Designing a minibinder against an RNA-binding protein from Eubacteriales

Target: MKQARCPQQQRKIQAGAAVKATQGHDRGRLYLVIERDADQVQLCDGAYRPVTKPKAKNIKHLVHVSDLIEASQLIADLNALSCEREKDIYIRRLLKQVAENEK

Starting binder: MERYFLIRVIEDGEVEEYYVIWFPEEGVAITYEREENGKLSVDEGMIPDDEALYDYFTFKPEGTKVEFEEITKEELLALLAQ

Predicted complex (target, then binder):
Amino acid sequence: MKQARCPQQQRKIQAGAAVKATQGHDRGRLYLVIERDADQVQLCDGAYRPVTKPKAKNIKHLVHVSDLIEASQLIADLNALSCEREKDIYIRRLLKQVAENEK
Amino acid sequence: MERYFLIRVIEDGEVEEYYVIWFPEEGVAITYEREENGKLSVDEGMIPDDEALYDYFTFKPEGTKVEFEEITKEELLALLAQ
Repeated sequence: MKQARCPQQQRKIQAGAAVKATQGHDRGRLYLVIERDADQVQLCDGAYRPVTKPKAKNIKHLVHVSDLIEASQLIADLNALSCEREKDIYIRRLLKQVAENEK
Repeated sequence: MERYFLIRVIEDGEVEEYYVIWFPEEGVAITYEREENGKLSVDEGMIPDDEALYDYFTFKPEGTKVEFEEITKEELLALLAQ
């Protein structure tokens, strides 16, 4: 799926959002935005990119899919989990909500 | 033992190639893509088993074709060196 990357769409790409890659070997893959700094974001999917090895991407190579959780709540939830494996499971569960919207 | 793959993603007559080294014991895959300036960009990801490897690298948006080929170490090194 190809989508115009306008400024309004890019403002939605914040921590707690689900996004899809539009370029590269992971094109079409779904990620949770963990952190944003200017036009760069850190992405995890709890599998290929676990919480310990996030992928840095420029927001111009992403498209917003949905808002899964507020940024402050994401931080709180991750901090409440004691180990990285549980954090990765949590992230996978969040992203699964997006996939389940497609029957 | 690490395994080596060439992946071709084909869309609208354009072909993009990716070179992969998979380390099954570590559950890690290293993916290389050649940029326009000739430099290789490198990405690392977790791939714990054969099923994850296939699922990850053959999933693509509708309208694309993916060719997923296991190659030799020598073939991979030649592709990286070009």

All structures and binding changes here are computed predictions, not measurements.

1. The binder's E11 (strand 1) forms a salt bridge with target R27, and its Y18 (strand 2) rests against target G24 and H25. What do E11->Y and Y18->R do together?

Result: The modelled interface deteriorates, and no reliable pose emerges. Trading an acid and a ring for a ring and a positive charge probably suits this basic patch poorly. The starting binder remains the working design.

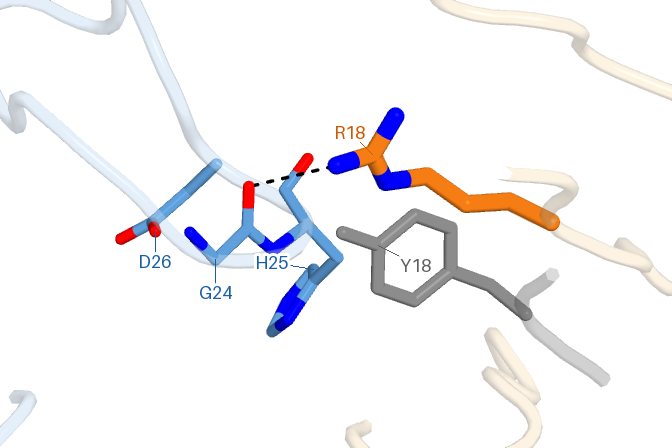
Y18->R near target G24, H25 and D26, with the old side chain gray, the new orange and the target blue. Dashes in these pictures mark polar contacts in a single prediction; the discussion ignores those that don't recur across predictions.

2. Binder loop residue K60 hydrogen-bonds to the backbone of target H25. What happens when K60->S accompanies Y18->S?

Result: The predicted effect is negative, with no dependable placement. Serine is probably too short to cover the target loop or reach its backbone. Neither replacement is kept.

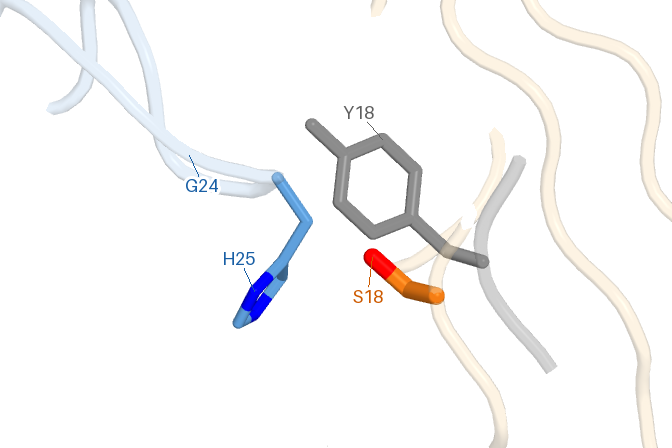
Y18->S beside target G24 and H25.

3. How does Y18->F alone affect the ring lying against target G24 and H25?

Result: The modelled interaction gets stronger. F18 keeps both contacts, suggesting that the ring matters and the hydroxyl is unhelpful here. F18 enters the working design.

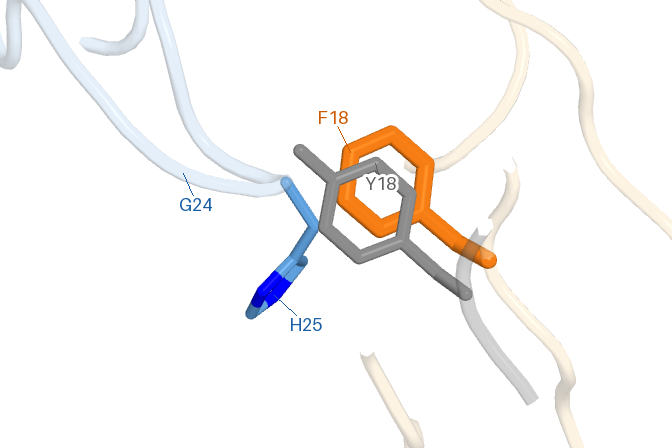
Y18->F beside target G24 and H25.

4. On binder strand 4, E44 pairs with target K53 and makes a backbone hydrogen bond with target R49. What follows from E44->A?

Result: The modelled interface deteriorates sharply, leaving the pose uncertain. Alanine cannot form the salt bridge, which appears to be an important anchor. E44 stays.

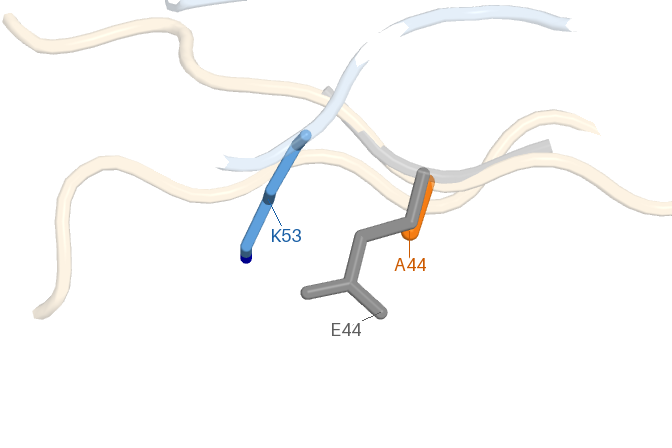
E44->A near target K53, overlaid on the earlier pose.

5. T31, on binder strand 3, sits against target H25. What is the effect of T31->D?

Result: The predicted effect is strongly negative, and no convincing pose is found. A charge may be costly to bury beside H25, however basic the wider surface. T31 stays.

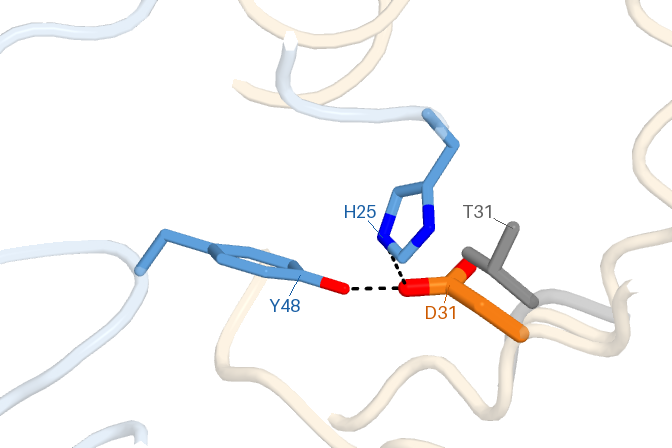
T31->D with target H25 and Y48.

6. M46, on binder strand 4, bonds backbone to backbone with target Y48 and contacts target P50. What does M46->Y do?

Result: The modelled interaction gets weaker. Y46 keeps the backbone bond but leans on Y48 instead of P50. Binder D43 loses its hydrogen bond to Y48, and binder F59 its contact with target R29, so the ring may shift the fit in this setting. M46 stays.

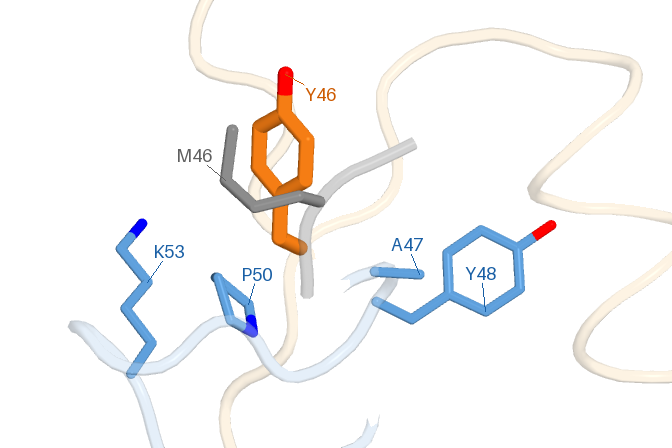
M46->Y with target A47, Y48, P50 and K53.

7. Binder G45 (strand 4) grazes target Y48, while Y56 (helix 1) nestles among target H25, R29 and Y48. How do G45->A and Y56->I fare?

Result: The modelled interface deteriorates greatly, with no trustworthy pose. Losing the broad tyrosine ring is the likelier cause, though it is not tested alone. Both are discarded.

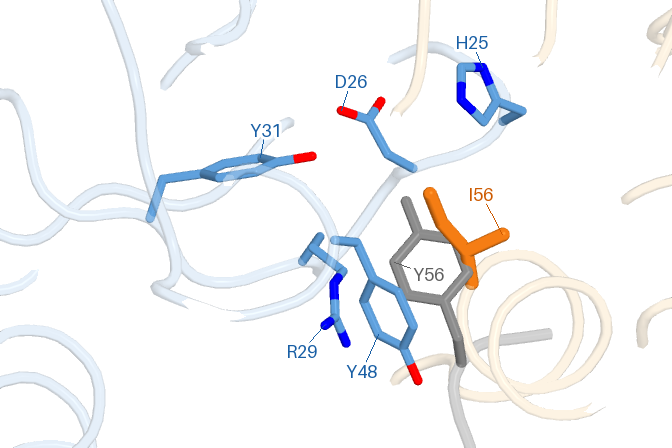
Y56->I among target H25, D26, R29, Y31 and Y48.

8. Binder V9 (strand 1) only brushes target R27, as G45 does target Y48. What comes of V9->L with G45->L?

Result: The modelled interaction gets much stronger. L9 lightly touches target G24, H25 and R27, and L45 target Y48 and R49. Binder T31 gains a hydrogen bond to H25, and D55 a backbone bond to target R29, though some contacts are lost. The leucines may seat the whole binder better, and both join the working design.

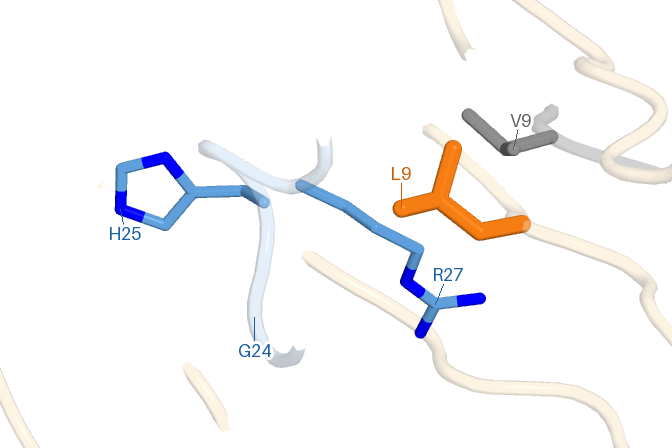
V9->L near target G24, H25 and R27.

9. Binder F18 covers target G24 and H25, and loop residue P61 lies against target R27 and G28. What about F18->M with P61->A?

Result: The predicted effect is strongly negative. M18 retains only H25, A61 hardly reaches R27, and binder E16 loses its salt bridge to R27. Both rings plausibly provide a shape their substitutes lack, and both stay.

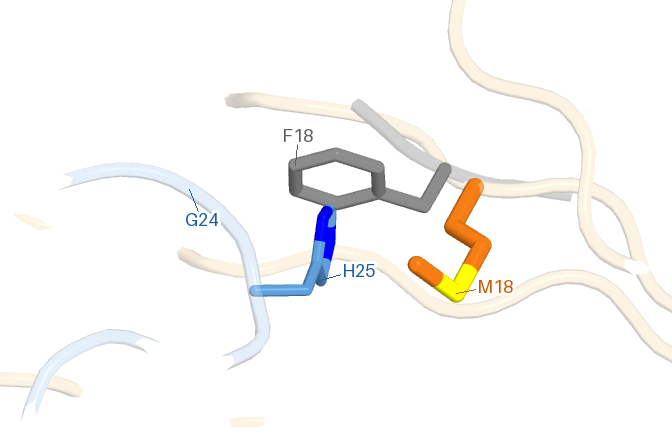
F18->M beside target G24 and H25.

10. Binder F57 (helix 1) skims target H25, while K60 bonds to that residue's backbone but lies near the like-charged target R29. What do F57->Y and K60->L bring?

Result: The modelled interface deteriorates. Y57 still only skims H25, and L60 makes faint contact with H25 and R27. The lost hydrogen bond may outweigh any relief from repulsion. Neither is adopted.

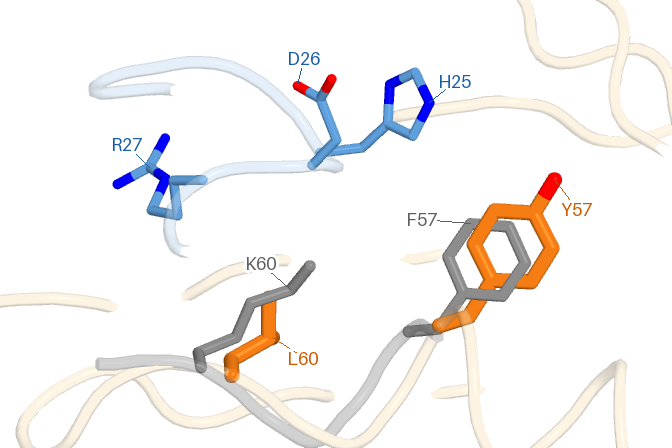
K60->L and F57->Y near target H25, D26 and R27.

11. On binder helix 1, D55 makes a salt bridge and backbone bond with target R29 and a hydrogen bond with target Y48. P61 contacts target R27 and G28. How does D55->S with P61->M turn out?

Result: The modelled interaction gets far weaker. M61 preserves proline's contacts, but S55 gives up all of aspartate's bonds. That loss is a likely cause, although the loop may also miss proline's rigidity. Both are dropped.

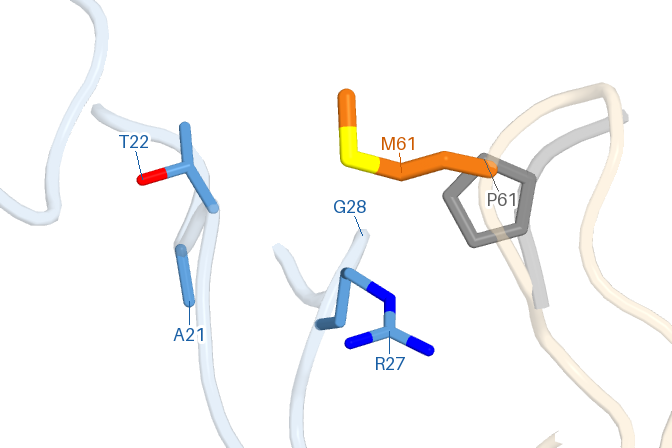
P61->M with target A21, T22, R27 and G28.

12. Binder L9 lightly touches target G24, H25 and R27, and F18 rests on the first two. What results from L9->V with F18->W?

Result: The modelled interface deteriorates markedly. V9 has no consistent contact, while W18 still covers G24 and H25. Binder Y56 loses its hold on target D26 and R49, so the shorter side chain, the bulkier ring or both may disturb the fit. L9 and F18 remain.

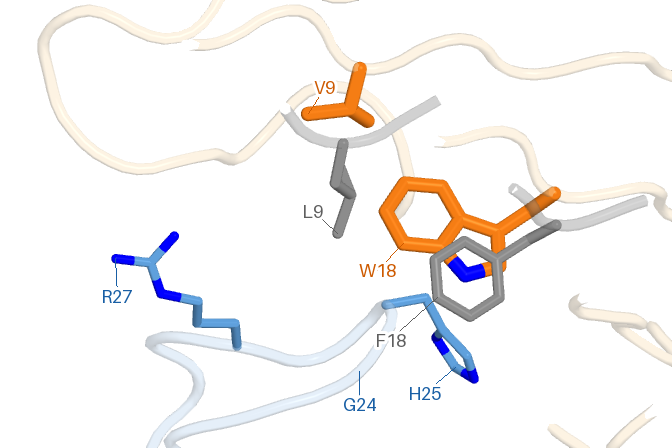
F18->W and L9->V near target G24, H25 and R27.

13. Binder E16 (strand 2) and D55 form salt bridges with target R27 and R29, respectively. What is the effect of E16->L with D55->T?

Result: The predicted effect is negative. L16 settles against target G24, which binder F18 no longer contacts, and T55 keeps only the backbone bond to R29. The new packing apparently cannot offset two lost charge pairs. Both acids stay.

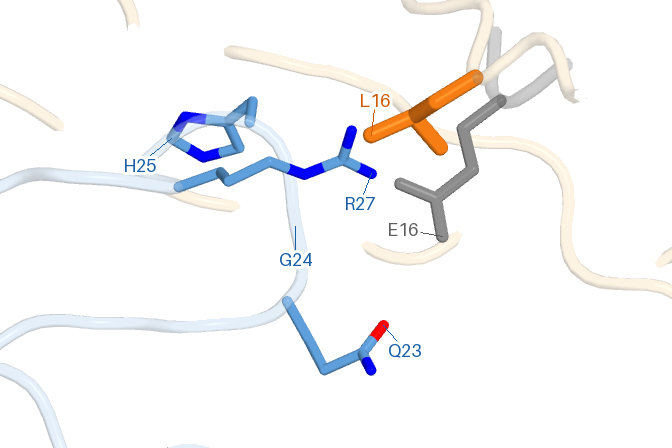
E16->L with target Q23, G24, H25 and R27.

14. On binder strand 4, D43 hydrogen-bonds to target H25 and pairs with target R49 and K55, while I47 rests on target Y48. What follows D43->E with I47->V?

Result: The modelled interaction gets weaker. E43 retains the hydrogen bond and both salt bridges, but V47 scarcely reaches Y48, and binder Y56 loses its bond to R49. Side-chain length seems to matter at one or both positions. Neither is kept.

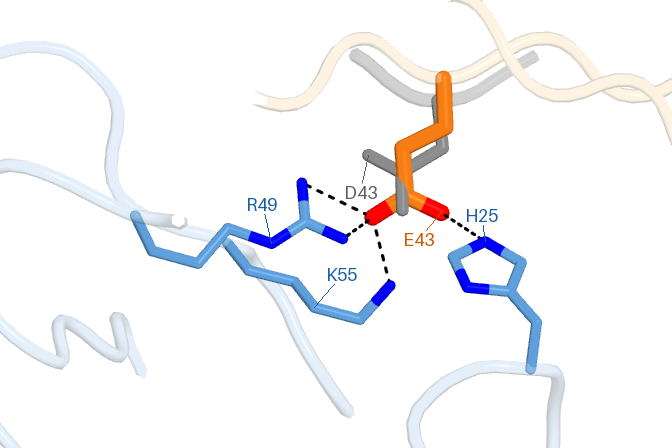
D43->E with target H25, R49 and K55.

15. Binder E11 pairs with target R27, and E44 both pairs with and lies against target K53. How do E11->Q and E44->D compare?

Result: The modelled interface deteriorates. Q11 offers R27 only a neutral hydrogen bond, and D44 keeps its salt bridge but loses the close packing. Either loss could be responsible. Both glutamates stay.

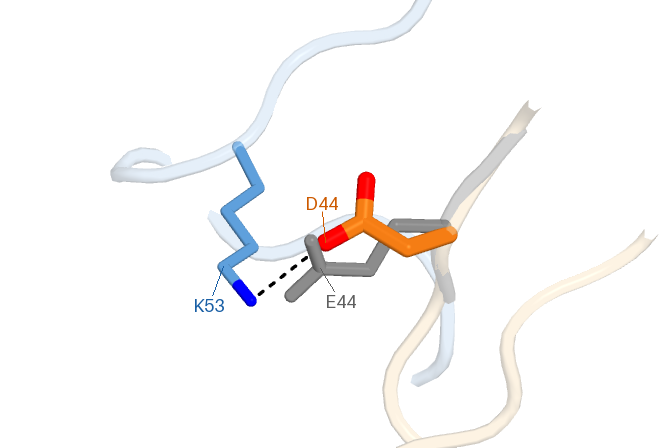
E44->D beside target K53.

16. Binder T31 now hydrogen-bonds to target H25, and M46 contacts target Y48 and P50. What does T31->V with M46->Y do?

Result: The modelled interface improves. V31 lies against H25 without the hydrogen bond, Y46 keeps both contacts and the backbone bond to Y48, and binder Y56 gains a backbone bond to target R29. Unlike in step 6, tyrosine reaches P50, perhaps because V31 or the added leucines alter the fit. Both replacements enter the working design.

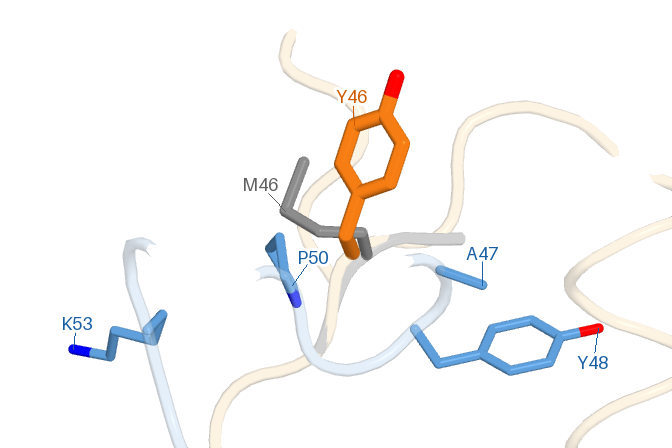
M46->Y with target A47, Y48, P50 and K53.

17. Binder D50 (helix 1) makes no regular target contact, whereas K60 bonds to the backbone of target H25. What happens with D50->E and K60->M?

Result: The predicted effect is negative. E50 stays clear of the target, M60 merely brushes H25 and R27, and binder D55 loses its bonds to target R29. As in step 10, removing lysine's hydrogen bond is a plausible cause. Neither is retained.

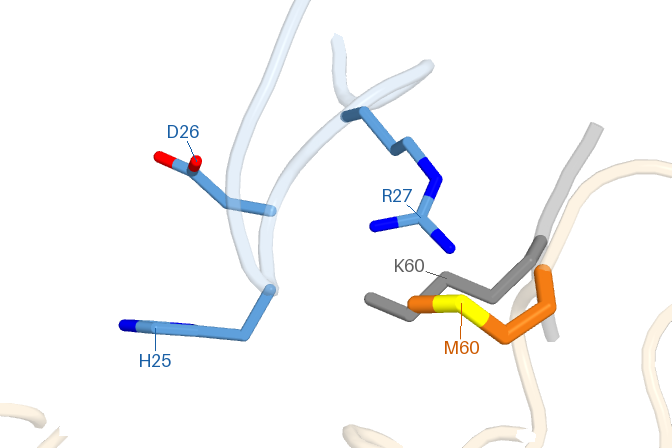
K60->M near target H25, D26 and R27.

18. Binder D43 bridges target R49 and K55, and L45 now presses against target H25 and R49. What comes of D43->Q with L45->I?

Result: The modelled interaction gets much weaker, and the pose becomes unreliable. Glutamine cannot form those salt bridges, and isoleucine's branching may also fit poorly. Both are rejected.

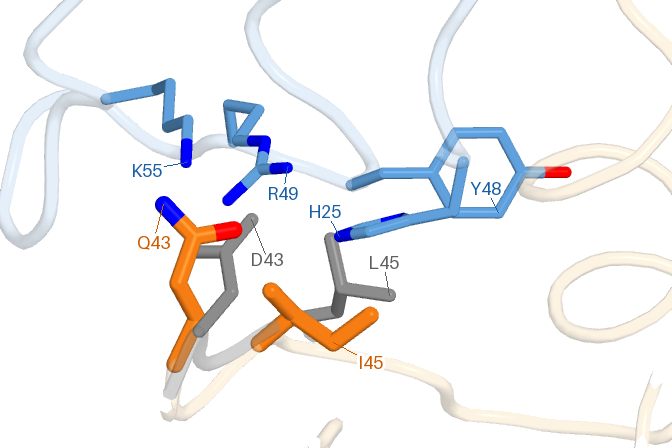
D43->Q and L45->I, overlaid on the earlier pose, with target H25, Y48, R49 and K55.

19. Binder E11 pairs with target R27, and D43 with target R49 and K55. What do E11->K and D43->S do?

Result: The modelled interface deteriorates severely, with no credible placement. Lysine probably repels R27, while serine leaves R49 and K55 without their acidic partner. Neither is kept.

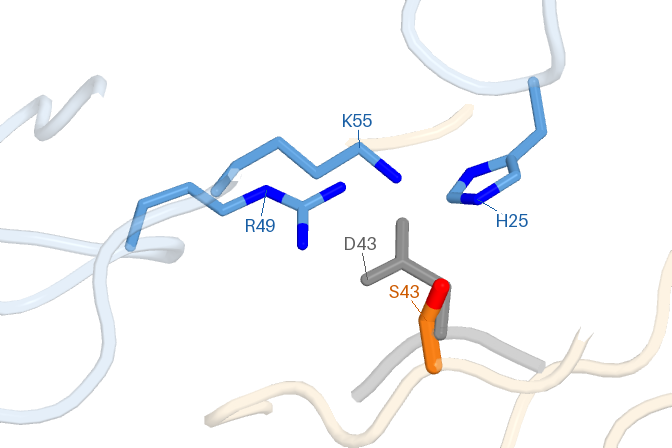
D43->S, overlaid on the earlier pose, with target H25, R49 and K55.

The best design is that of step 16, carrying V9->L, Y18->F, T31->V, G45->L and M46->Y. Its modelled interaction is much stronger than the starting binder's, and its pose is predicted with confidence.

Final binder: MERYFLIRLIEDGEVEEFYVIWFPEEGVAIVYEREENGKLSVDELYIPDDEALYDYFTFKPEGTKVEFEEITKEELLALLAQ

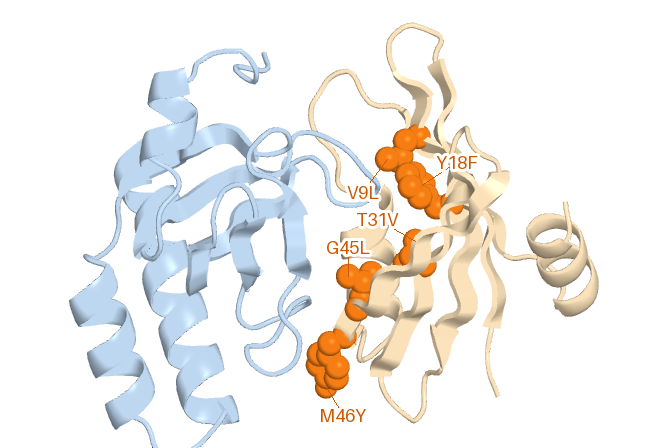
The final complex, with the target pale blue, the binder pale orange and the replaced side chains as orange spheres.

The predictions favor binder acids facing the target's basic residues: E11 and E16 at R27, D43 at R49 and K55, E44 at K53, and D55 at R29. Around target H25 they favor nonpolar or aromatic binder residues, namely L9, F18, V31, L45 and Y56, with K60 bonding to the target backbone. Binder position 46 pairs with the backbone of target Y48, and tyrosine suits it only in the later setting. Binder I47 covers target Y48, and P61 covers target R27 and G28.

The predictions discourage neutralizing or reversing those acids, placing aspartate at binder position 31, and giving up the ring at 18 or 56 or the lysine at 60. Most replacements come in pairs, so the evidence for individual positions is clearest at 18, 31 and 44.